The target is a polymerase nucleotidyl transferase domain-containing protein from Planctomycetota.

Target sequence (residues cited without a prefix): MPTLRGMGVLRIGVFGSRARGAGRVDSDVDVLVEFEAHRDLLDLVAVKQHLESVLGLPVDVTTPSGLRDSDRPAILRDLRYAA

Starting antibody Fv (heavy chain H: and light chain L:, each numbered sequentially): VH: QVQLVQSGAEVKKPGSSVKVSCKASGGTIESDGIGWVRQAPGQGLEWVGSVFAFFEVTNYARKFQGRVTITADKSSNIAYMELTSLRFEDTAVYYCARTPVDILDDDRPGGGSGMDVWGQGTTVTVSS VL: QSALTQPPSASGSPGQSVTISCTGTYNYLGDGRSVSWYQQHAGKVPKLMIFEDSKRPSGVPDRFSGSKSGNTASLTVSGLQAEDEADYYCSSGPNAKNGPVFGGGTKLTVL

A model of the two together, with the target as the first chain:
């Protein structure tokens, strides 16, 4: 499998109920992905599929530009980046 | 390189519980997953469950749902598997193994489904 | 009964090739699941030999090869050597609905 870096990922974070420790065992995994320039929807789908194939749960991939302004403060408050 | 070192062998009575530890060194358990696989005497490998600490994800095989709990302590770099209501058929060697997620490190095999580093195994014997 | 079926045994003479199959029940592998193969010598821990259907980890000899076609994965060991005598397990990776599974294992004997 290609790496997340090979798919153009610069940074990845987790947010939502799982980032707060409040997630159900079967709830979706919310991730925010920052891509390098020139990446598109196919790269987003590749990241989603890769993470689902590893984690065994549905993964919702969001980008900074895909966040609604009204949702941004709450998401950024919960956000925990990978080191 | 990552190494996984497990806690020692256990002898338990039916109906009791066991908690096996798996300490990682040379890497952090947060960036990758830890899977648990058991092998009863003379039998094959059987997946018990996995934890992906960064994502706060835990998955269990249906067979063990309700009596297994898998956790990870990021600060100590130790993963745990606890199995309750032990039966004679739970006698097995229990392995922990790394399940690479390859979040931002591209010098690893992108294994996704492969368990590339294994602990030495912990023998759990359920005996009356 | 596992969702992955392997023959219980296989054998070959030194220098020959042996292929071990791993077939999904109900087209289990036909939906793009990634397959891995593990070698386990008696009394030892399993070792990853093949991941992502056909890739070898660093340090695994190229005489070990993997493939997948439709619902069947295969591990081929060429140039068979005495130290290849071991149990071999296929495994499928998870997807959004299912966790990973192991096949029942194949005991490879070098004659």
């Amino acid at each position: 499998m290609p790496t997340l870096r090979g798919m153009g990922v610069l940074r990845i974070g987790v947010f939502g109920s799982r980032a707060r420790g409040a997630g159900r065992v079967d709830s979706d995994v919310d991730v925010l992905v920052e891509f390098e320039a020139h990446r598109d929807l196919l790269d987003l789908v590749a990241v989603k599929q890769h993470l689902e194939s590893v984690l065994g749960l549905p993964v919702d991939v969001t980008t900074p530009s895909g966040l609604r302004d009204s949702d941004r403060p709450a998401i950024l408050r919960d956000l925990r980046y990978a080191a | 390189q990552v190494q996984l070192v497990q806690s020692g062998a256990e002898v338990k009575k039916p109906g009791s519980s066991v908690k096996v530890s798996c300490k990682a060194s040379g890497g952090t358990i947060e960036s990758d997953g830890i899977g648990w696989v058991r092998q009863a005497p003379g039998q094959g490998l059987e997946w018990v469950g996995s934890v992906f600490a960064f994502f706060e994800v835990t998955n269990y095989a249906r067979k063990f749902q309700g009596r297994v709990t898998i956790t990870a302590d990021k600060s100590s770099n130790i993963a745990y598997m606890e199995l309750t209501s032990l039966r004679f058929e739970d006698t097995a060697v229990y392995y922990c193994a790394r399940t690479p997620v390859d979040i931002l490190d591209d010098d690893r095999p992108g294994g996704g489904s492969g368990m590339d580093v294994w602990g030495q195994g912990t023998t759990v014997t359920v005996s009356s | 009964q596992s969702a992955l079926t392997q023959p219980p045994s296989a054998s070959g003479s030194p220098g020959q090739s042996v292929t071990i199959s791993c077939t999904g029940t109900y087209n289990y592998l036909g939906d793009g699941r990634s397959v891995s193969w593990y070698q386990q010598h008696a009394g030892k821990v399993p070792k990853l030999m093949i991941f992502e259907d056909s890739k070898r980890p660093s340090g695994v000899p190229d005489r070990f090869s993997g493939s997948k076609s439709g619902n069947t994965a295969s591990l081929t060991v060429s140039g068979l050597q005495a130290e290849d005598e071991a149990d071999y397990y296929c495994s499928s990776g998870p997807n959004a609905k299912n966790g990973p599974v192991f096949g029942g294992g194949t005991k490879l004997t070098v004659l």

All structures and binding effects here are computed estimates that no experiment has tested.

## Mutant 1

What happens with H:Phe55→Val in CDR-H2?

Prediction: A large loss. The phenylalanine rests against the target's Val31, on a strand, and Leu51 and Leu55, in a helix. With valine, no reliable binding pose emerges. The smaller side chain probably cannot span this hydrophobic patch, and the starting design remains the template.

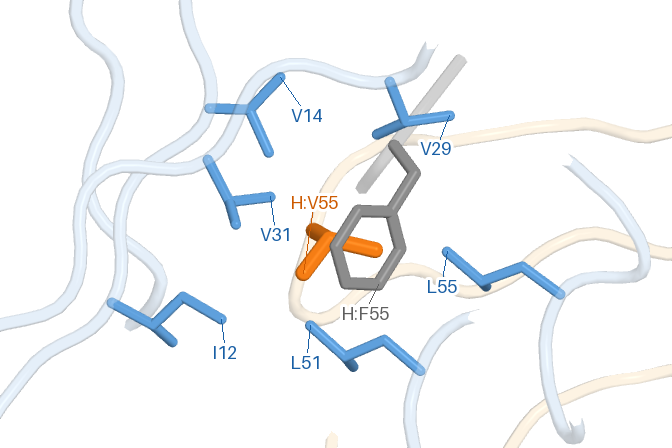
H:Phe55→Val near target Val31, Leu51 and Leu55, with the old side chain gray, the new one orange and target residues blue. Here and below, any dashes link polar atoms that lie close in one sampled model; some don't hold up in repeat predictions, and the text doesn't count them.

## Mutant 2

Does H:Thr58→Ile, in the same loop, make a difference?

Prediction: The modelled interface is about as good as before. Both side chains merely graze Val25 in a target loop, so the added hydrophobic surface seems to find little use. The template keeps threonine.

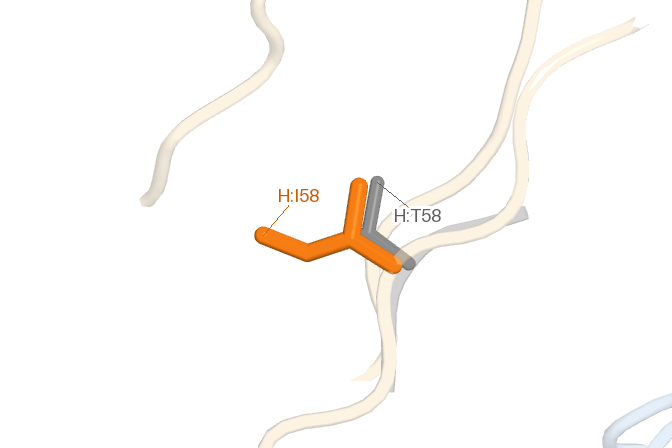
H:Thr58→Ile, with no target residue close enough to be drawn.

## Mutant 3

What does H:Gly110→Ser do in CDR-H3?

Prediction: It should be harmless but brings no gain. Glycine brushes Met1, whereas serine brushes His50 and Val54 on the target helix. One faint contact gives way to others, and the substitution is not adopted.

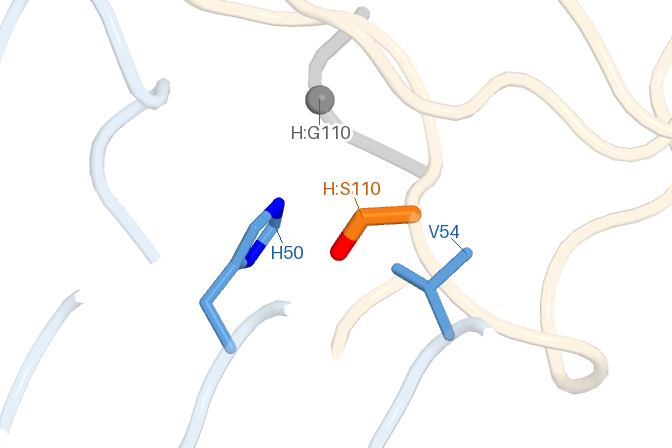
H:Gly110→Ser near target His50 and Val54, with the old binder overlaid on the new pose.

## Mutant 4

How does L:Pro94→Gln fare in CDR-L3?

Prediction: Binding is expected to stay much the same. Proline lies against Ser53, Val54 and Gly56 at the helix end, while glutamine only skims Ser53. Elsewhere, H:Phe54 reaches Ile12 and H:Asp106 hydrogen-bonds to Thr3, which may offset the lost packing. Proline stays.

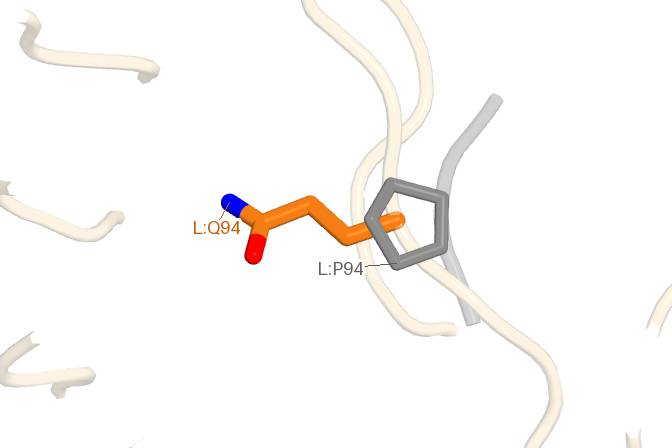
L:Pro94→Gln, with the old binder overlaid on the new pose and no target residue near enough to show.

## Mutant 5

What follows from H:Asp106→Trp in CDR-H3?

Prediction: Little change in modelled binding. Aspartate packs against Arg5 and forms a salt bridge with it, but tryptophan makes only glancing contact with Thr3. H:Leu104 also loses Val9, and L:Pro94 loses Gly56. The salt bridge appears dispensable, perhaps because water competes for the charges. The template is unchanged.

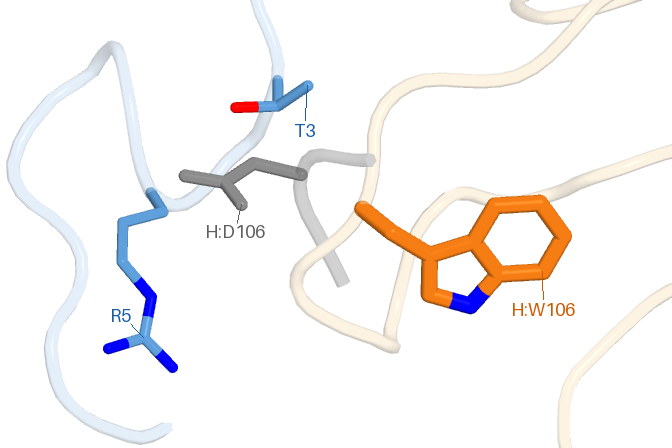
H:Asp106→Trp beside target Thr3 and Arg5.

## Mutant 6

What is the effect of H:Phe54→Trp in CDR-H2?

Prediction: The substitution is predicted to be neutral. Tryptophan keeps phenylalanine's packing against Val14, Tyr81 and Ala82 and its backbone hydrogen bond to Arg80, and adds the strand residues Ile12 and Gly13. However, H:Phe55 loses Val31, and L:Pro94 loses Val54 and Gly56. The larger ring seems to fit at its neighbours' expense, and it is not kept.

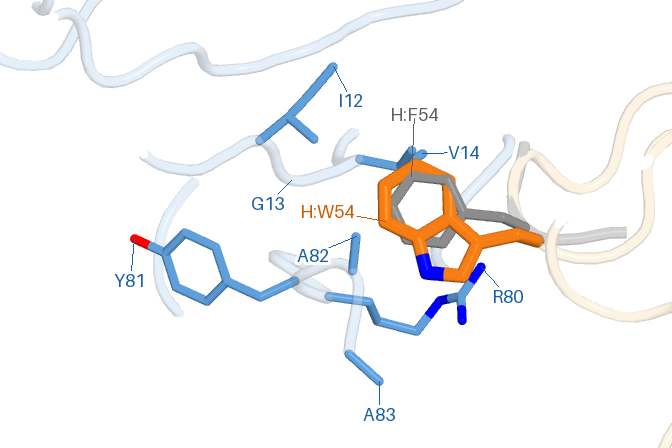
H:Phe54→Trp among target Ile12, Gly13, Val14, Arg80, Tyr81 and Ala82.

## Mutant 7

How does the interface respond to H:Arg108→Tyr in CDR-H3?

Prediction: The modelled interface improves. Arginine hardly reaches Thr3, whereas tyrosine settles against Met1. H:Asp105 gains a salt bridge with Arg5, although L:Pro94 loses Ser53 and Gly56. An aromatic ring is a good partner for methionine, and removing a positive charge may also suit a target segment that carries Arg5. This mutant becomes the template.

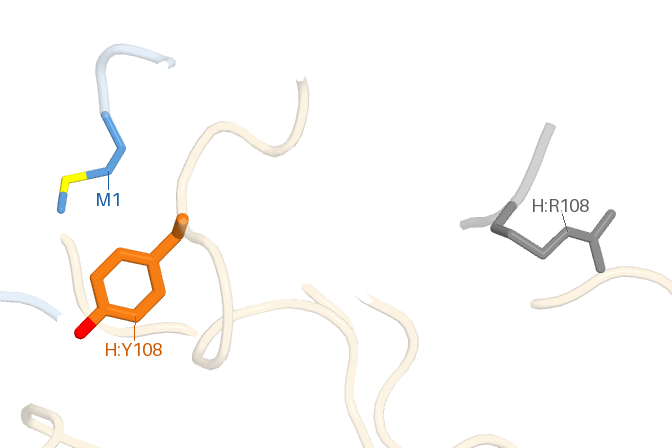
H:Arg108→Tyr by target Met1, with the old binder overlaid on the new pose.

## Mutant 8

With H:Tyr108 in place, what does H:Ile103→Pro do to CDR-H3?

Prediction: It is predicted to diminish binding sharply. Isoleucine packs against Ala82, while proline only brushes Leu4, Ile12 and Ala82. L:Pro94 regains Gly56, but H:Asp105 loses its salt bridge and H:Tyr108 leaves Met1. Proline restricts the backbone, so it may distort the loop as well as weaken local packing. Isoleucine is retained.

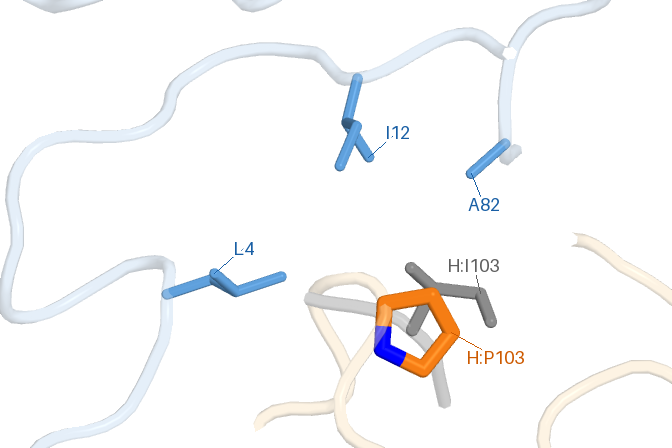
H:Ile103→Pro near target Leu4, Ile12 and Ala82.

## Mutant 9

What about H:Leu104→Asn, one residue along?

Prediction: The modelled interface deteriorates badly. Leucine nestles against Leu4, Arg5 and Val9, and its backbone hydrogen-bonds to the backbones of Leu4 and Arg5. Asparagine keeps only faint contact with Arg5 and Ala83, and H:Tyr108 loses Met1. New packing by H:Ile103 against Leu4 and Ile12 does not compensate. A polar amide probably cannot anchor the loop in this largely hydrophobic spot, so leucine stays.

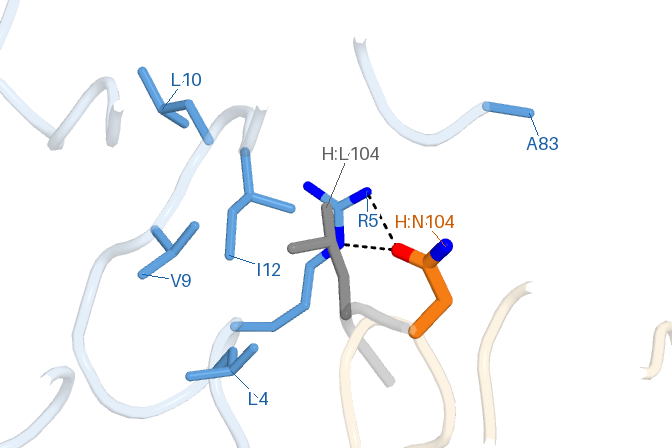
H:Leu104→Asn amid target Leu4, Arg5, Val9 and Ala83.

## Mutant 10

Back in CDR-H2, how does H:Phe55→Tyr compare with the template?

Prediction: This substitution is predicted to be very harmful. In the current template, phenylalanine contacts Val14, Val31 and Leu55. Tyrosine contacts Leu51 and Leu55 but loses both strand valines. The only chemical difference is a hydroxyl, which likely finds neither room nor a hydrogen-bond partner here. The mutant is set aside.

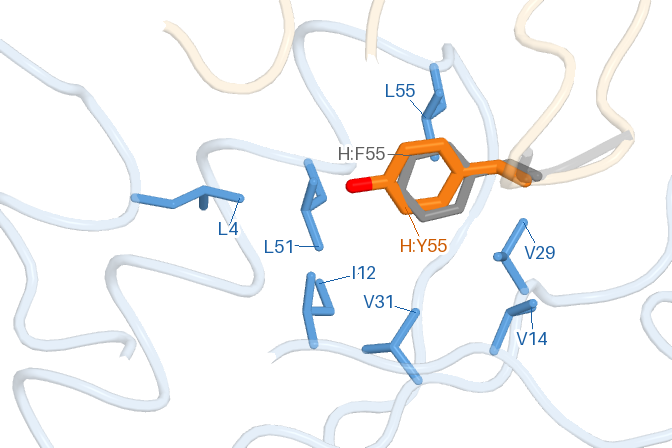
H:Phe55→Tyr among target Val14, Val31, Leu51 and Leu55.

## Mutant 11

What comes of H:Phe52→Asp, also in CDR-H2?

Prediction: A loss in modelled binding. The ring lies against Leu55 on the target helix, while aspartate makes no lasting contact. A short, charged side chain is presumably a poor cover for a leucine surface. The template keeps phenylalanine.

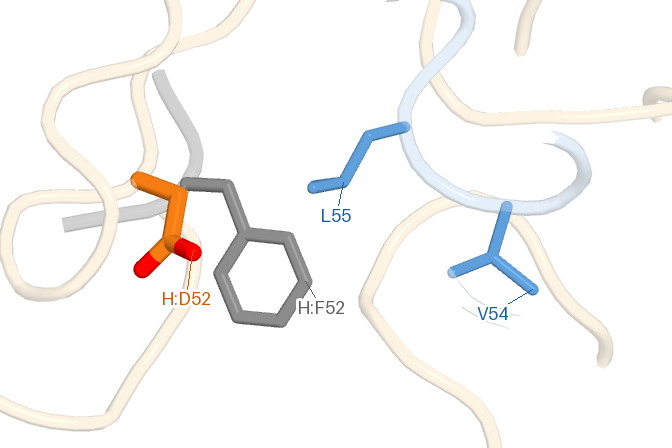
H:Phe52→Asp near target Val54 and Leu55.

## Mutant 12

Where does H:Leu104→Val leave the design?

Prediction: It should diminish binding, though less than asparagine does. Valine holds no steady contact, giving up leucine's packing and backbone hydrogen bonds. The H:Asp105 salt bridge and the contact of H:Tyr108 with Met1 also vanish, while L:Pro94 regains Gly56. Hydrophobicity alone seems insufficient without leucine's reach and shape, and the template stands.

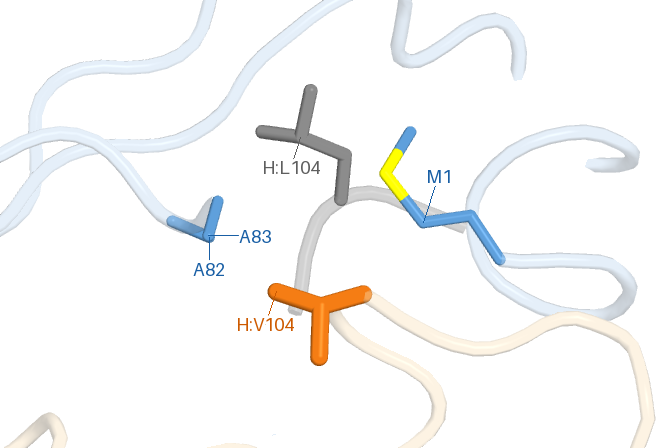
H:Leu104→Val with target Met1, Ala82 and Ala83, the old binder overlaid on the new pose.

## Mutant 13

How does H:Asp107→Gly affect the CDR-H3 interface?

Prediction: The modelled interface deteriorates. Aspartate lies against Met1, and glycine has no persistent contact. H:Leu104 also stops packing against Arg5 and Val9, and H:Asp105 loses its salt bridge. Glycine's flexibility may loosen the stretch that positions these residues. Aspartate is kept.

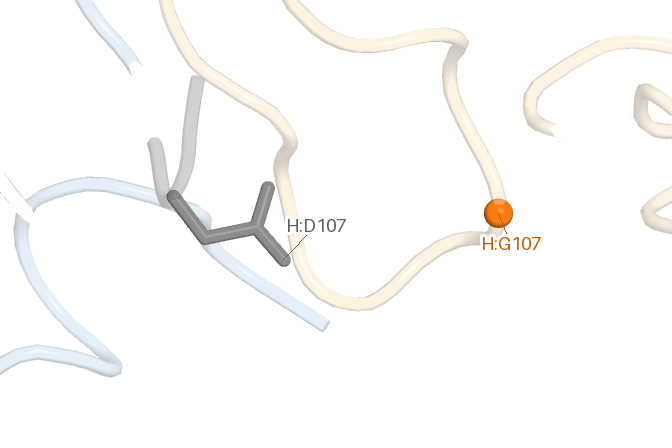
H:Asp107→Gly, with the old binder overlaid on the new pose and no target residue within drawing range.

## Mutant 14

What does the model make of H:Phe55→Ile?

Prediction: A loss. Isoleucine keeps Val14 and Leu55 but misses Val31, and the binder shifts on the target. H:Asn59 picks up Leu57 and H:Gln65 picks up Val25, but H:Phe54 loses Gly13, Val14 and Tyr81. A branched side chain apparently cannot seat CDR-H2 as the flat ring does, so the template is unchanged.

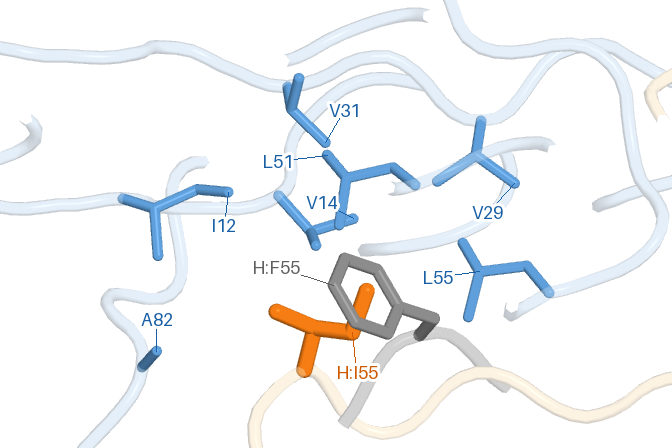
H:Phe55→Ile beside target Val14, Val31 and Leu55.

## Mutant 15

And what of H:Phe55→Thr?

Prediction: It is expected to be harmful. Threonine only grazes Val14, Arg18 and Leu55, and the pose moves. H:Phe52 loses Leu55, H:Val57 loses Leu57, and H:Glu56 loses its backbone hydrogen bond to Arg18. New contacts from H:Ser31 to Ala83 and H:Ile103 to Ile12 fall short. An underfilled site is again plausible, though the contacts do not explain why threonine fares better than the similarly sized valine. Phenylalanine stays.

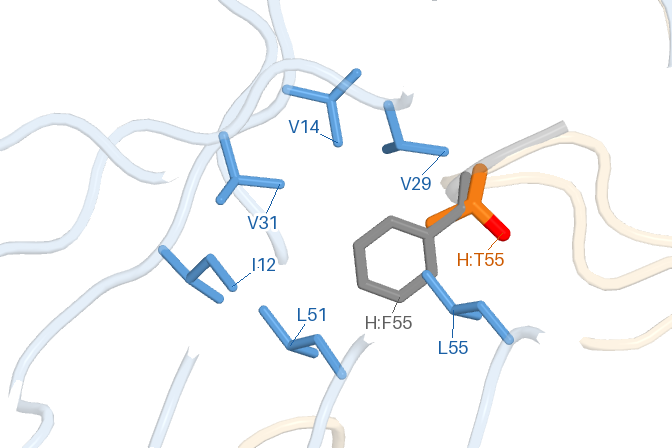
H:Phe55→Thr near target Val14, Val31 and Leu55.

## Mutant 16

What results from H:Ser113→Tyr in CDR-H3?

Prediction: It is predicted to boost binding. Serine has no stable contact, but tyrosine reaches Val54 on the target helix. H:Leu104 adds packing against Arg11 and Ile12 and has a backbone hydrogen bond to Arg5. The H:Asp105 salt bridge and the contact of H:Tyr108 with Met1 disappear, suggesting that the new packing is worth more. This mutant becomes the template, carrying both tyrosines.

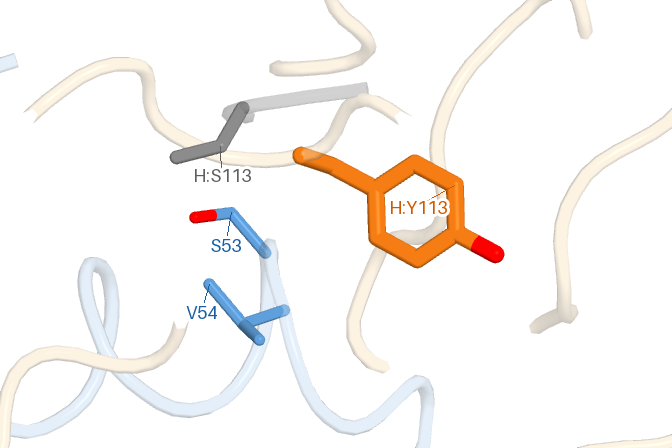
H:Ser113→Tyr by target Ser53 and Val54, with the old binder overlaid on the new pose.

## Mutant 17

On this template, what does H:Leu104→Asp do?

Prediction: A steep drop in modelled binding. Aspartate forms a salt bridge with Arg5 but gives up leucine's backbone hydrogen bond and its packing against Leu4, Arg5, Val9, Arg11 and Ile12. H:Asp102 gains Thr3 but loses its packing and hydrogen bond with Leu4. A charge pair seems a poor exchange for a well-fitted hydrophobic anchor, and leucine is retained.

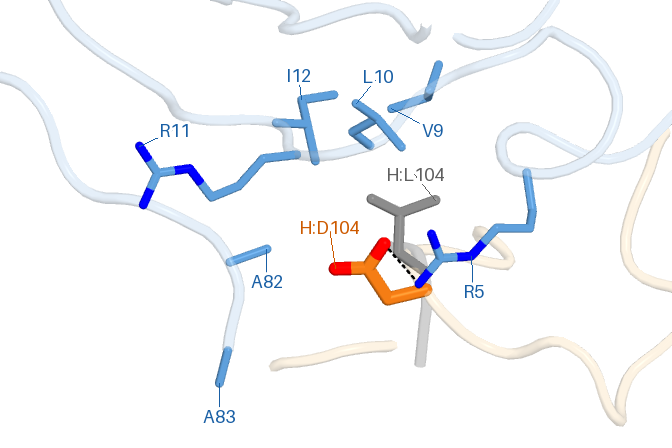
H:Leu104→Asp among target Arg5, Val9, Arg11 and Ile12.

## What the predictions favor

The best design is mutant 16, which carries H:Arg108→Tyr + H:Ser113→Tyr. Its interface is modelled with confidence, and its predicted binding is far better than the starting design's.

Final sequence: VH: QVQLVQSGAEVKKPGSSVKVSCKASGGTIESDGIGWVRQAPGQGLEWVGSVFAFFEVTNYARKFQGRVTITADKSSNIAYMELTSLRFEDTAVYYCARTPVDILDDDYPGGGYGMDVWGQGTTVTVSS VL: QSALTQPPSASGSPGQSVTISCTGTYNYLGDGRSVSWYQQHAGKVPKLMIFEDSKRPSGVPDRFSGSKSGNTASLTVSGLQAEDEADYYCSSGPNAKNGPVFGGGTKLTVL

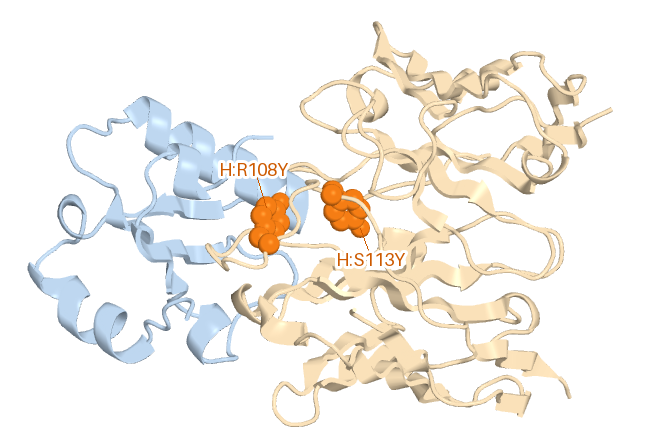
The whole final complex, with the target pale blue, the binder pale orange and side chains that differ from the start as orange spheres.

The predictions favor two hydrophobic anchors. In the final model, H:Phe55 sits among Ile12, Val29, Val31, Leu51 and Leu55, and H:Leu104 engages Leu4, Arg5, Val9, Arg11 and Ile12. The first prefers a phenyl ring with no hydroxyl, and the second prefers leucine to shorter or polar side chains. Every replacement tried at either position is predicted to be harmful.

Around them, the models favor H:Phe52 against Val54 and Leu55, and H:Ile103 against Ala82. Either phenylalanine or tryptophan serves at H:54, beside Tyr81 and Ala82. The predicted gains come from tyrosines at CDR-H3 positions that had little contact, with H:Tyr108 ending up against Thr3 and H:Tyr113 against Val54.

Polar contacts accompany this packing: H:Glu30 and H:Glu56 form salt bridges with Arg80, and H:Asn59 hydrogen-bonds to the backbone of Leu55 and Gly56, though none of these is tested by substitution. Salt bridges to Arg5 appear expendable, and H:58, H:106, H:110 and L:94 tolerate the changes tried. The predictions argue against shrinking an anchor, putting polar groups on the hydrophobic patches, or disturbing CDR-H3 with proline at H:103 or glycine at H:107.